# Tuning a nanobody against a Listeria booriae DUF3850 protein

The target, a DUF3850 domain-containing protein from Listeria booriae: MNLLERERQMMTYFLKNQTPLEITYRYFPTSSSSYKERQRMKCNDSIGAANFHMLKIAPEHFADIVHHNKRFETRINDRHFKLWDYLLLQEWENGKFTSNFLLVQINFISSAMQRENHVCMGFTFVN

The starting nanobody, numbered sequentially like the target: QVQLVESGGGLVQPGRSLRLSCAASGYDIRFNISAWYRQAPGKQRELVASILFDGRTYYADSVKGRFTISRDNGKNTVYLQMNSLKPEDTAVYYCNVGPGRYWGQGTQVTVSS

Predicted starting complex, target first:
Amino acid sequence: MNLLERERQMMTYFLKNQTPLEITYRYFPTSSSSYKERQRMKCNDSIGAANFHMLKIAPEHFADIVHHNKRFETRINDRHFKLWDYLLLQEWENGKFTSNFLLVQINFISSAMQRENHVCMGFTFVN
Amino acid sequence: QVQLVESGGGLVQPGRSLRLSCAASGYDIRFNISAWYRQAPGKQRELVASILFDGRTYYADSVKGRFTISRDNGKNTVYLQMNSLKPEDTAVYYCNVGPGRYWGQGTQVTVSS
Repeated sequence: MNLLERERQMMTYFLKNQTPLEITYRYFPTSSSSYKERQRMKCNDSIGAANFHMLKIAPEHFADIVHHNKRFETRINDRHFKLWDYLLLQEWENGKFTSNFLLVQINFISSAMQRENHVCMGFTFVN
Repeated sequence: QVQLVESGGGLVQPGRSLRLSCAASGYDIRFNISAWYRQAPGKQRELVASILFDGRTYYADSVKGRFTISRDNGKNTVYLQMNSLKPEDTAVYYCNVGPGRYWGQGTQVTVSS
């Protein structure tokens, strides 16, 4: 699947799953599929606007989340992950993104007993 | 709103086949992961099979080679073909669309000699 088709699929997923429009348009600024709805939604930057992180995930870890109740990821904290941020976990295999992804929201974050500059992020699925 | 309607369960003899269907309305199944779970009496609900966005499938070891998950995007329906049924396949089978999001009511499958 090419990058443009992947972006369209993710945009459709975000809209169908009612991802906040501000987050959606941050990653797809050229897509204005609902101008009036975008104007209707206001986001106050001073009241904890959640960041959105696009991450690669290996197929075995993707399957662990889908099939074996894994609800966490350990990563280098090079993106300043924060509580309530969103993670778009994109399956990455053999140098390519597949069509598979999950949208999750960080509901726990800790550096306890982690390697330096690493965090463990617990999450839940976005509904 | 979103509804998942399951059908195809029943009582069958060992070695026979059943096909479960899950018709979705109010949601396009192409935009999430679809799965079948089952729960036998006194046991926890367990994943049986799932089908991803690109059509890749996953199966529990206990059903590999016997069960096949599929979907028909035109009918907005997810299927579970269950072949070579065994008494240990007896359970209530649940359709799931979206991990942890939408669930059907369940359909009973009973395999008895």

All structures and binding effects here come from computer prediction, not from experiment.

## 1. Phe31Tyr + Pro99Val

With Phe31Tyr + Pro99Val, the binder's predicted hold on the target tightens. In CDR1, Tyr31 rests against target Thr12 as phenylalanine did, and in CDR3, Val99 keeps proline's contact with target Phe125. Binder Asn32 newly meets target Tyr13. These small shifts cannot tell us which substitution matters, and the mutant becomes the current lead.

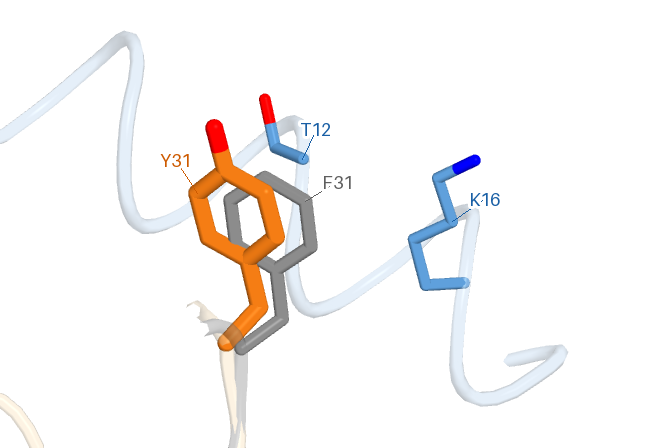
Phe31Tyr near target Thr12 and Lys16, with the old side chain gray, the new one orange and target residues blue. The close-ups each come from a single predicted structure, whose polar contacts are dashed; the text counts only contacts that most of the models share.

## 2. Leu52Tyr + Phe53Gln

Let's talk about Leu52Tyr + Phe53Gln, in CDR2. The pair is predicted to help binding. Leu52 touched only target Asn100, whereas the larger tyrosine also reaches Phe62 and His67. Gln53 gives up phenylalanine's contacts with target Tyr13 and Ser99, keeps the backbone hydrogen bond to Asn100, and adds one to the backbone of Phe101.

Wider coverage and the new bond plausibly outweigh the losses, which include Asn32's contact with target Tyr13 and Arg101's bond to target Asn17. Both substitutions carry forward.

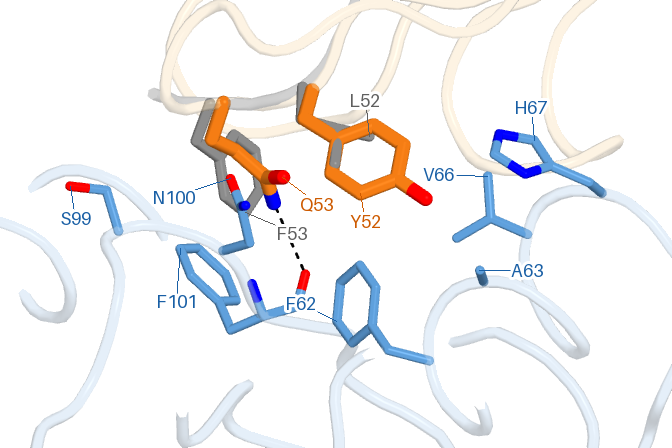
Leu52Tyr + Phe53Gln with target Phe62, His67, Asn100 and Phe101.

## 3. Asp54Asn

In the model, Asp54Asn appears to boost binding. This CDR2 aspartate sat near target Glu91, negative charge against negative charge. Asparagine, similar in shape but neutral, keeps the hydrogen bonds to target Asn100 and adds one to the backbone of Thr98. Relief of repulsion and the extra bond probably both contribute, and Asn54 joins the current lead.

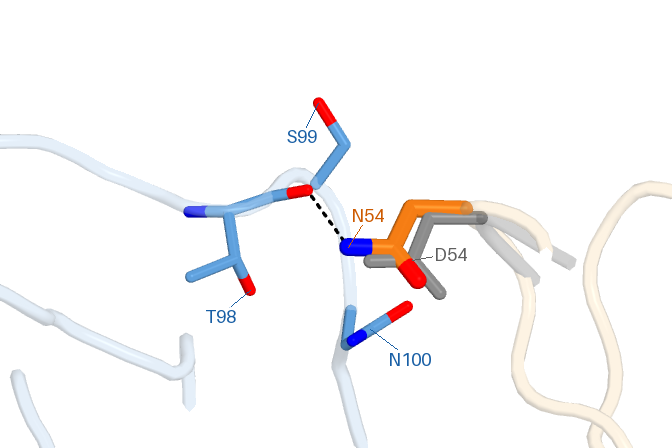
Asp54Asn beside target Thr98, Ser99 and Asn100.

## 4. Asp28Asn

With Asp28Asn, the predicted hold is about the same. The CDR1 aspartate only grazed target Lys16, and asparagine only grazes Gln18. Charge seems to count for little at such a peripheral position, and the current lead stands.

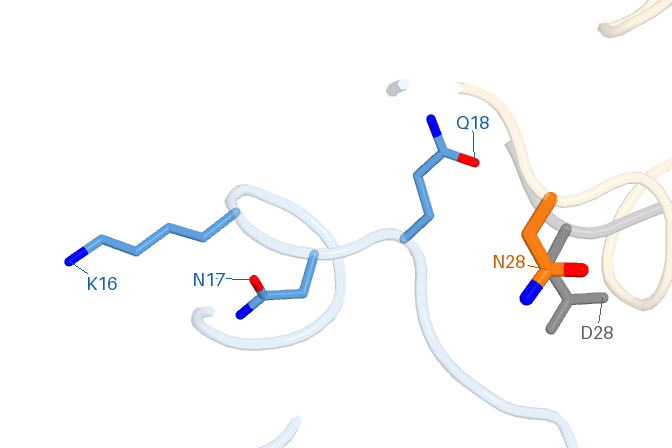
Asp28Asn near target Lys16, Asn17 and Gln18.

## 5. Asp28Tyr

Next comes Asp28Tyr, which makes little difference to predicted binding. The faint contact with target Lys16 disappears, and the ring finds no lasting partner. Extra bulk apparently offers nothing here, so Asp28 stays.

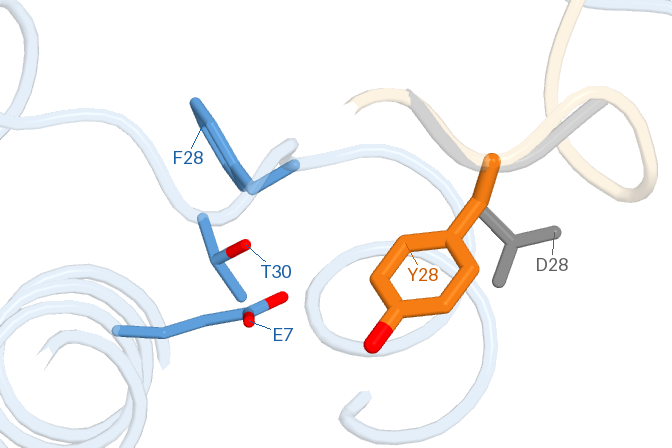
Asp28Tyr with target Glu7, Phe28 and Thr30, the old binder overlaid on the new pose.

## 6. Gly55Asp + Gly98Pro

By prediction, Gly55Asp + Gly98Pro appears neutral. Position 55 in CDR2 makes no consistent contact either way, while position 98 in CDR3 trades a glancing touch of target Phe125 for one of Asn127. Both loops seem to tolerate losing a flexible glycine, but neither substitution is kept.

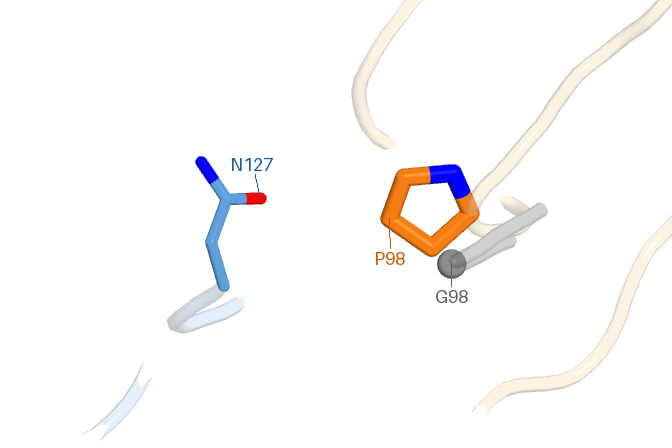
Gly98Pro near target Asn127.

## 7. Asp28Thr + Asn32Ala

With Asp28Thr + Asn32Ala, the modelled grip holds roughly steady. Thr28 settles against target Lys16, and binder Tyr27 against Asn17, while Ala32 loses asparagine's light contacts with target Tyr13 and Asn17. These CDR1 changes may cancel or may all be minor. The current lead remains.

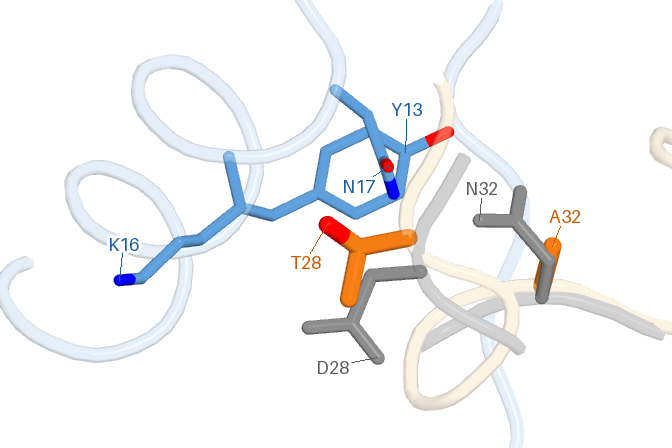
Asp28Thr + Asn32Ala with target Tyr13, Lys16 and Asn17.

## 8. Tyr52Leu + Arg56Lys

Consider Tyr52Leu + Arg56Lys. Predicted binding hardly changes. In the current lead, Tyr52 lies against target Phe62, Val66, His67 and Asn100 and hydrogen-bonds to His67; leucine retains only Asn100. Lys56 loses arginine's salt bridges to target Glu91 and Glu93. The contacts do not explain why so much loss costs so little, and the mutant is set aside.

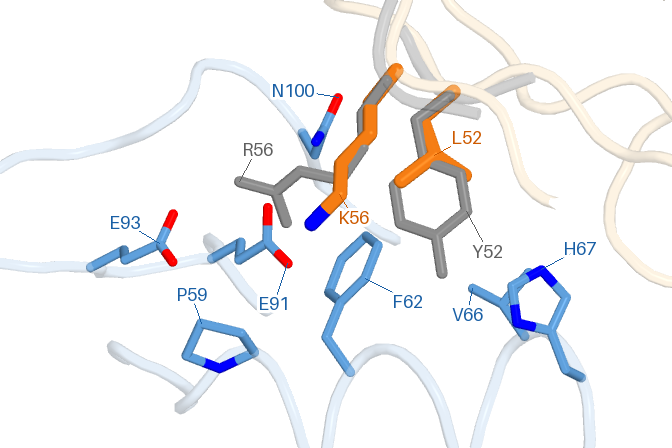
Tyr52Leu + Arg56Lys with target Phe62, Val66, His67, Glu91, Glu93 and Asn100.

## 9. Ser50Asp

According to the model, Ser50Asp appears to leave binding much as it is. Aspartate preserves this CDR2 serine's hydrogen bond to target His67, though binder Arg56 loses its salt bridge to Glu93. Either small polar side chain seems to suit the histidine, and Ser50 stays.

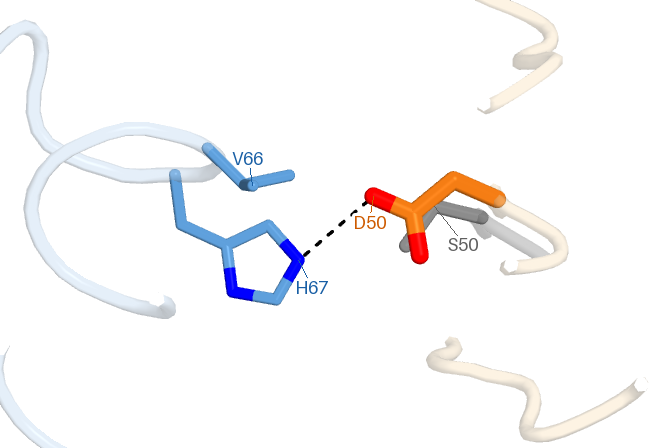
Ser50Asp beside target Val66 and His67.

## 10. Tyr102Ser

With Tyr102Ser, the computed hold is essentially unchanged. Shortening this CDR3 side chain removes its contact with target Asn127. Binder Val99 picks up target Leu102, while Arg56 again parts from Glu93. The ring looks dispensable, but without a gain the current lead keeps it.

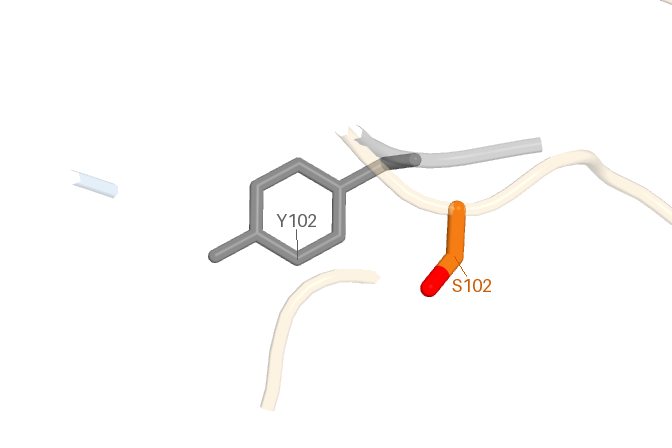
Tyr102Ser with the old binder overlaid on the new pose and no target residue close enough to draw.

## 11. Tyr52Leu + Arg101Asp

Let's look at Tyr52Leu + Arg101Asp. The pair has little predicted effect on binding. Leu52 keeps target Phe62 and Asn100 but loses Val66 and His67. In CDR3, Asp101 hydrogen-bonds to target Asn127 just as arginine did, suggesting that this neutral partner accepts either charge. Binder Tyr31 also gains target Glu22 and Arg26, and Asn32 gains Arg26, which may offset the losses. Neither substitution is adopted.

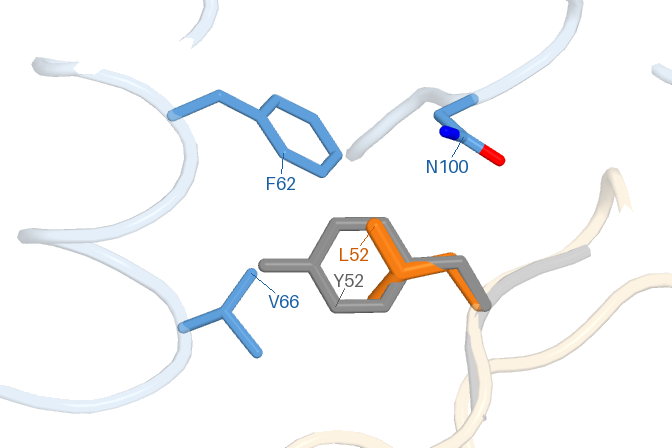
Tyr52Leu with target Phe62, Val66 and Asn100, the old binder overlaid on the new pose.

## 12. Tyr31Phe + Tyr102Lys

In the prediction, Tyr31Phe + Tyr102Lys appears neutral. Tyr31 now lies against target Tyr13 and Phe101; phenylalanine keeps Tyr13 and exchanges Phe101 for Thr12. Lys102 loses target Asn127, and Arg56 loses Glu93. The hydroxyl at position 31 seems unnecessary, and the current lead is retained.

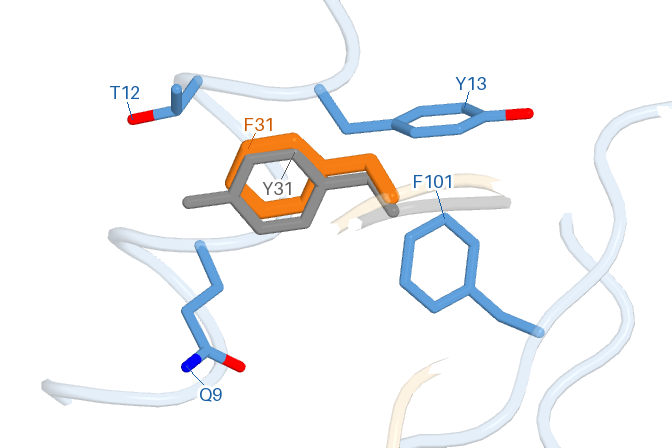
Tyr31Phe with target Gln9, Thr12, Tyr13 and Phe101.

## 13. Tyr27Ser + Tyr52Gly

With Tyr27Ser + Tyr52Gly, the predicted hold loosens. In CDR1, Ser27 turns a marginal contact with target Asn17 into a hydrogen bond, and Ile33 gains target Leu102. Gly52, however, abandons target Phe62, Val66 and His67 and scarcely reaches Asn100. Since leucine was tolerated here, losing the side chain altogether is the likelier cause, though it is not tested alone. The mutant is dropped.

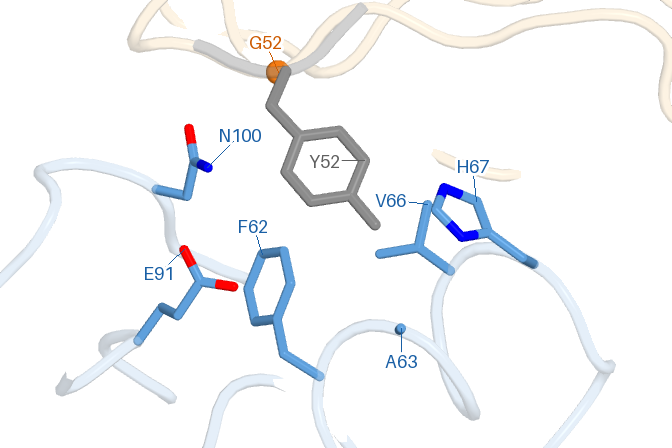
Tyr52Gly with target Phe62, Val66, His67 and Asn100.

## 14. Ile33Val + Arg101Ile

Now take Ile33Val + Arg101Ile. Predicted binding stays about level. The shorter Val33 keeps target Val66 but loses Phe62. Ile101 cannot form arginine's hydrogen bond to target Asn127, yet it still leans on that residue and adds Phe125. Nonpolar contact may make up for the losses, and the current lead stays in place.

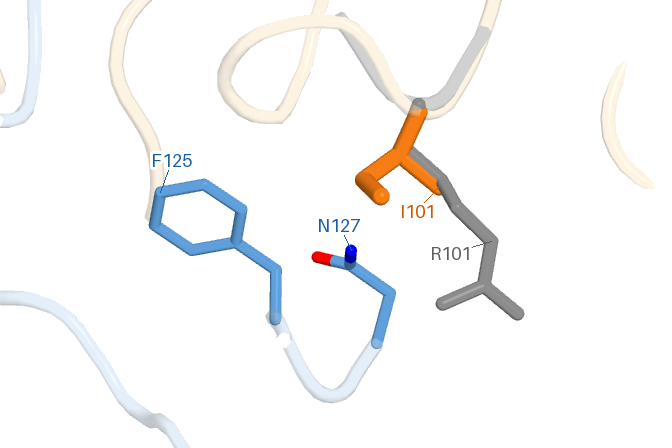
Arg101Ile beside target Phe125 and Asn127.

## 15. Gln53Lys + Arg101Ser

By the model's account, Gln53Lys + Arg101Ser appears to compromise binding severely. Lys53 still touches target Phe101 but loses the hydrogen bonds to its backbone and to Asn100. Ser101 keeps a hydrogen bond to target Asn127 with less surface contact, and Arg56 loses Glu93. Position 101 has tolerated very different residues, so suspicion falls on replacing glutamine's amide with a charged amine. Neither substitution is kept.

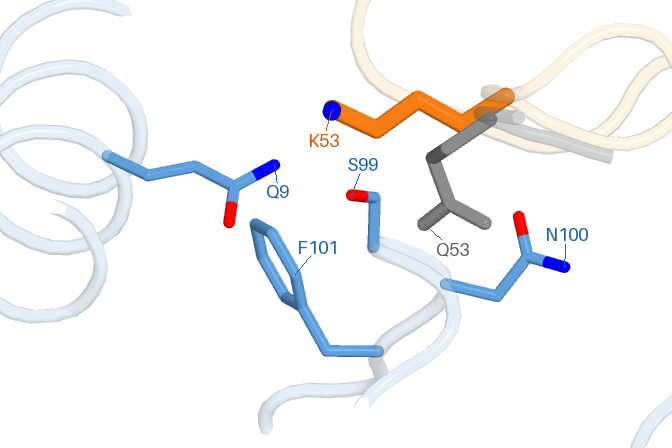
Gln53Lys with target Gln9, Ser99, Asn100 and Phe101.

## 16. Tyr52Thr + Gln53Asn

With Tyr52Thr + Gln53Asn, the predicted hold loosens sharply. Thr52 hydrogen-bonds to target Asn100 but leaves Phe62, Val66 and His67. Asn53, one carbon shorter than glutamine, keeps the backbone bond to Asn100 but loses target Phe101, bonding to the backbone of Ser99 instead. Binder Tyr58 gains target His68. Shortening both neighbors probably undermines CDR2's fit, though their shares cannot be separated. The mutant is discarded.

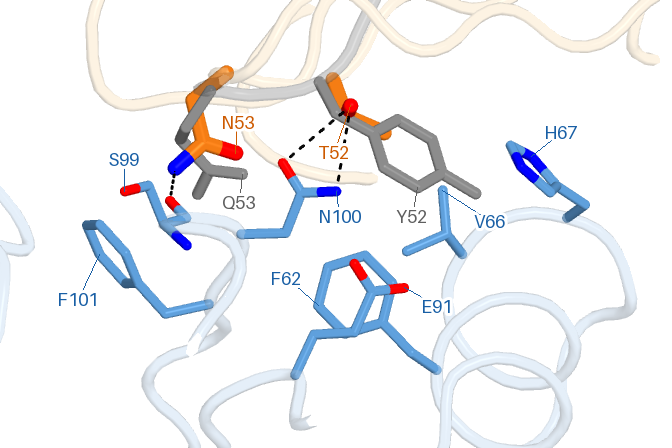
Tyr52Thr + Gln53Asn with target Phe62, Val66, His67, Ser99, Asn100 and Phe101.

## 17. Tyr27Arg + Arg30Ala

Let's turn to Tyr27Arg + Arg30Ala, in CDR1. The pair leaves predicted binding about the same. Arg27 rests on target Asn127, which tyrosine only brushed, and Ala30 removes a positive charge near target Lys16. That repulsion may be too weak to matter, and the current lead stands.

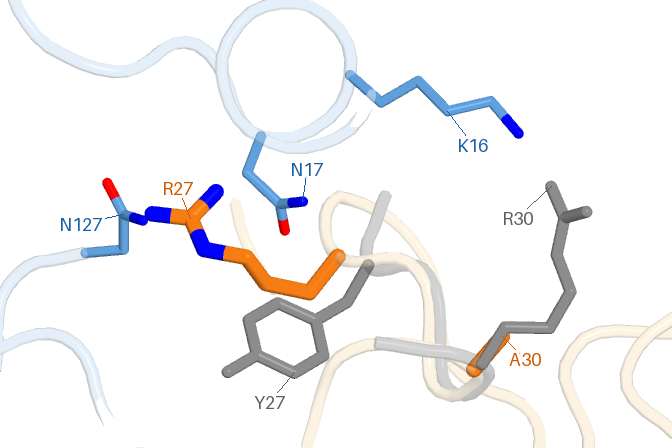
Tyr27Arg + Arg30Ala with target Lys16, Asn17 and Asn127.

## What the target wants

The best design is mutant 3, carrying Phe31Tyr + Leu52Tyr + Phe53Gln + Asp54Asn + Pro99Val: QVQLVESGGGLVQPGRSLRLSCAASGYDIRYNISAWYRQAPGKQRELVASIYQNGRTYYADSVKGRFTISRDNGKNTVYLQMNSLKPEDTAVYYCNVGVGRYWGQGTQVTVSS

It is predicted to bind far better than the start, with moderate confidence in the modelled interface.

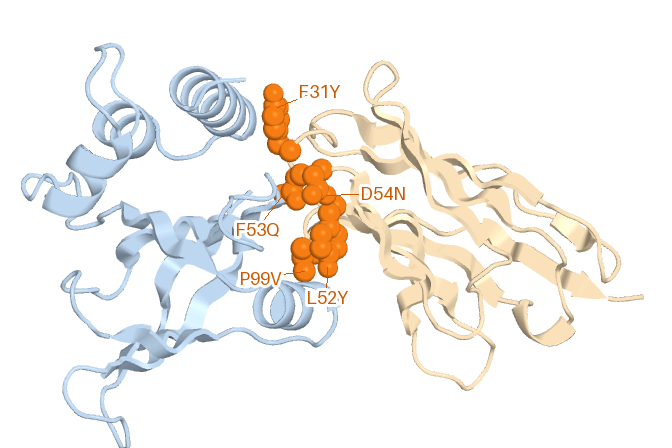
The final complex, with the target pale blue, the binder pale orange and side chains that differ from the start as orange spheres.

The predictions favor an interface centered on CDR2. Binder position 52 suits a sizable side chain beside target Phe62, Val66, His67 and Asn100: tyrosine covers this patch best, and leucine is tolerated. Position 53 favors glutamine, which reaches the backbone of target Phe101. Position 54 favors neutral asparagine, bonding to target Thr98 and Asn100.

Around this core, the models place a small polar residue at 50 against target His67, an aromatic ring at 31 against Tyr13, and nonpolar residues at 33 and 99 against Val66 and Phe125. Binder positions 28, 30, 55, 101 and 102 seem permissive, and Arg56's salt bridges appear expendable.

The predictions argue against a negative charge at 54, near target Glu91. They also caution against glycine or threonine at 52 and lysine or asparagine at 53, although each of these was tested only alongside another substitution.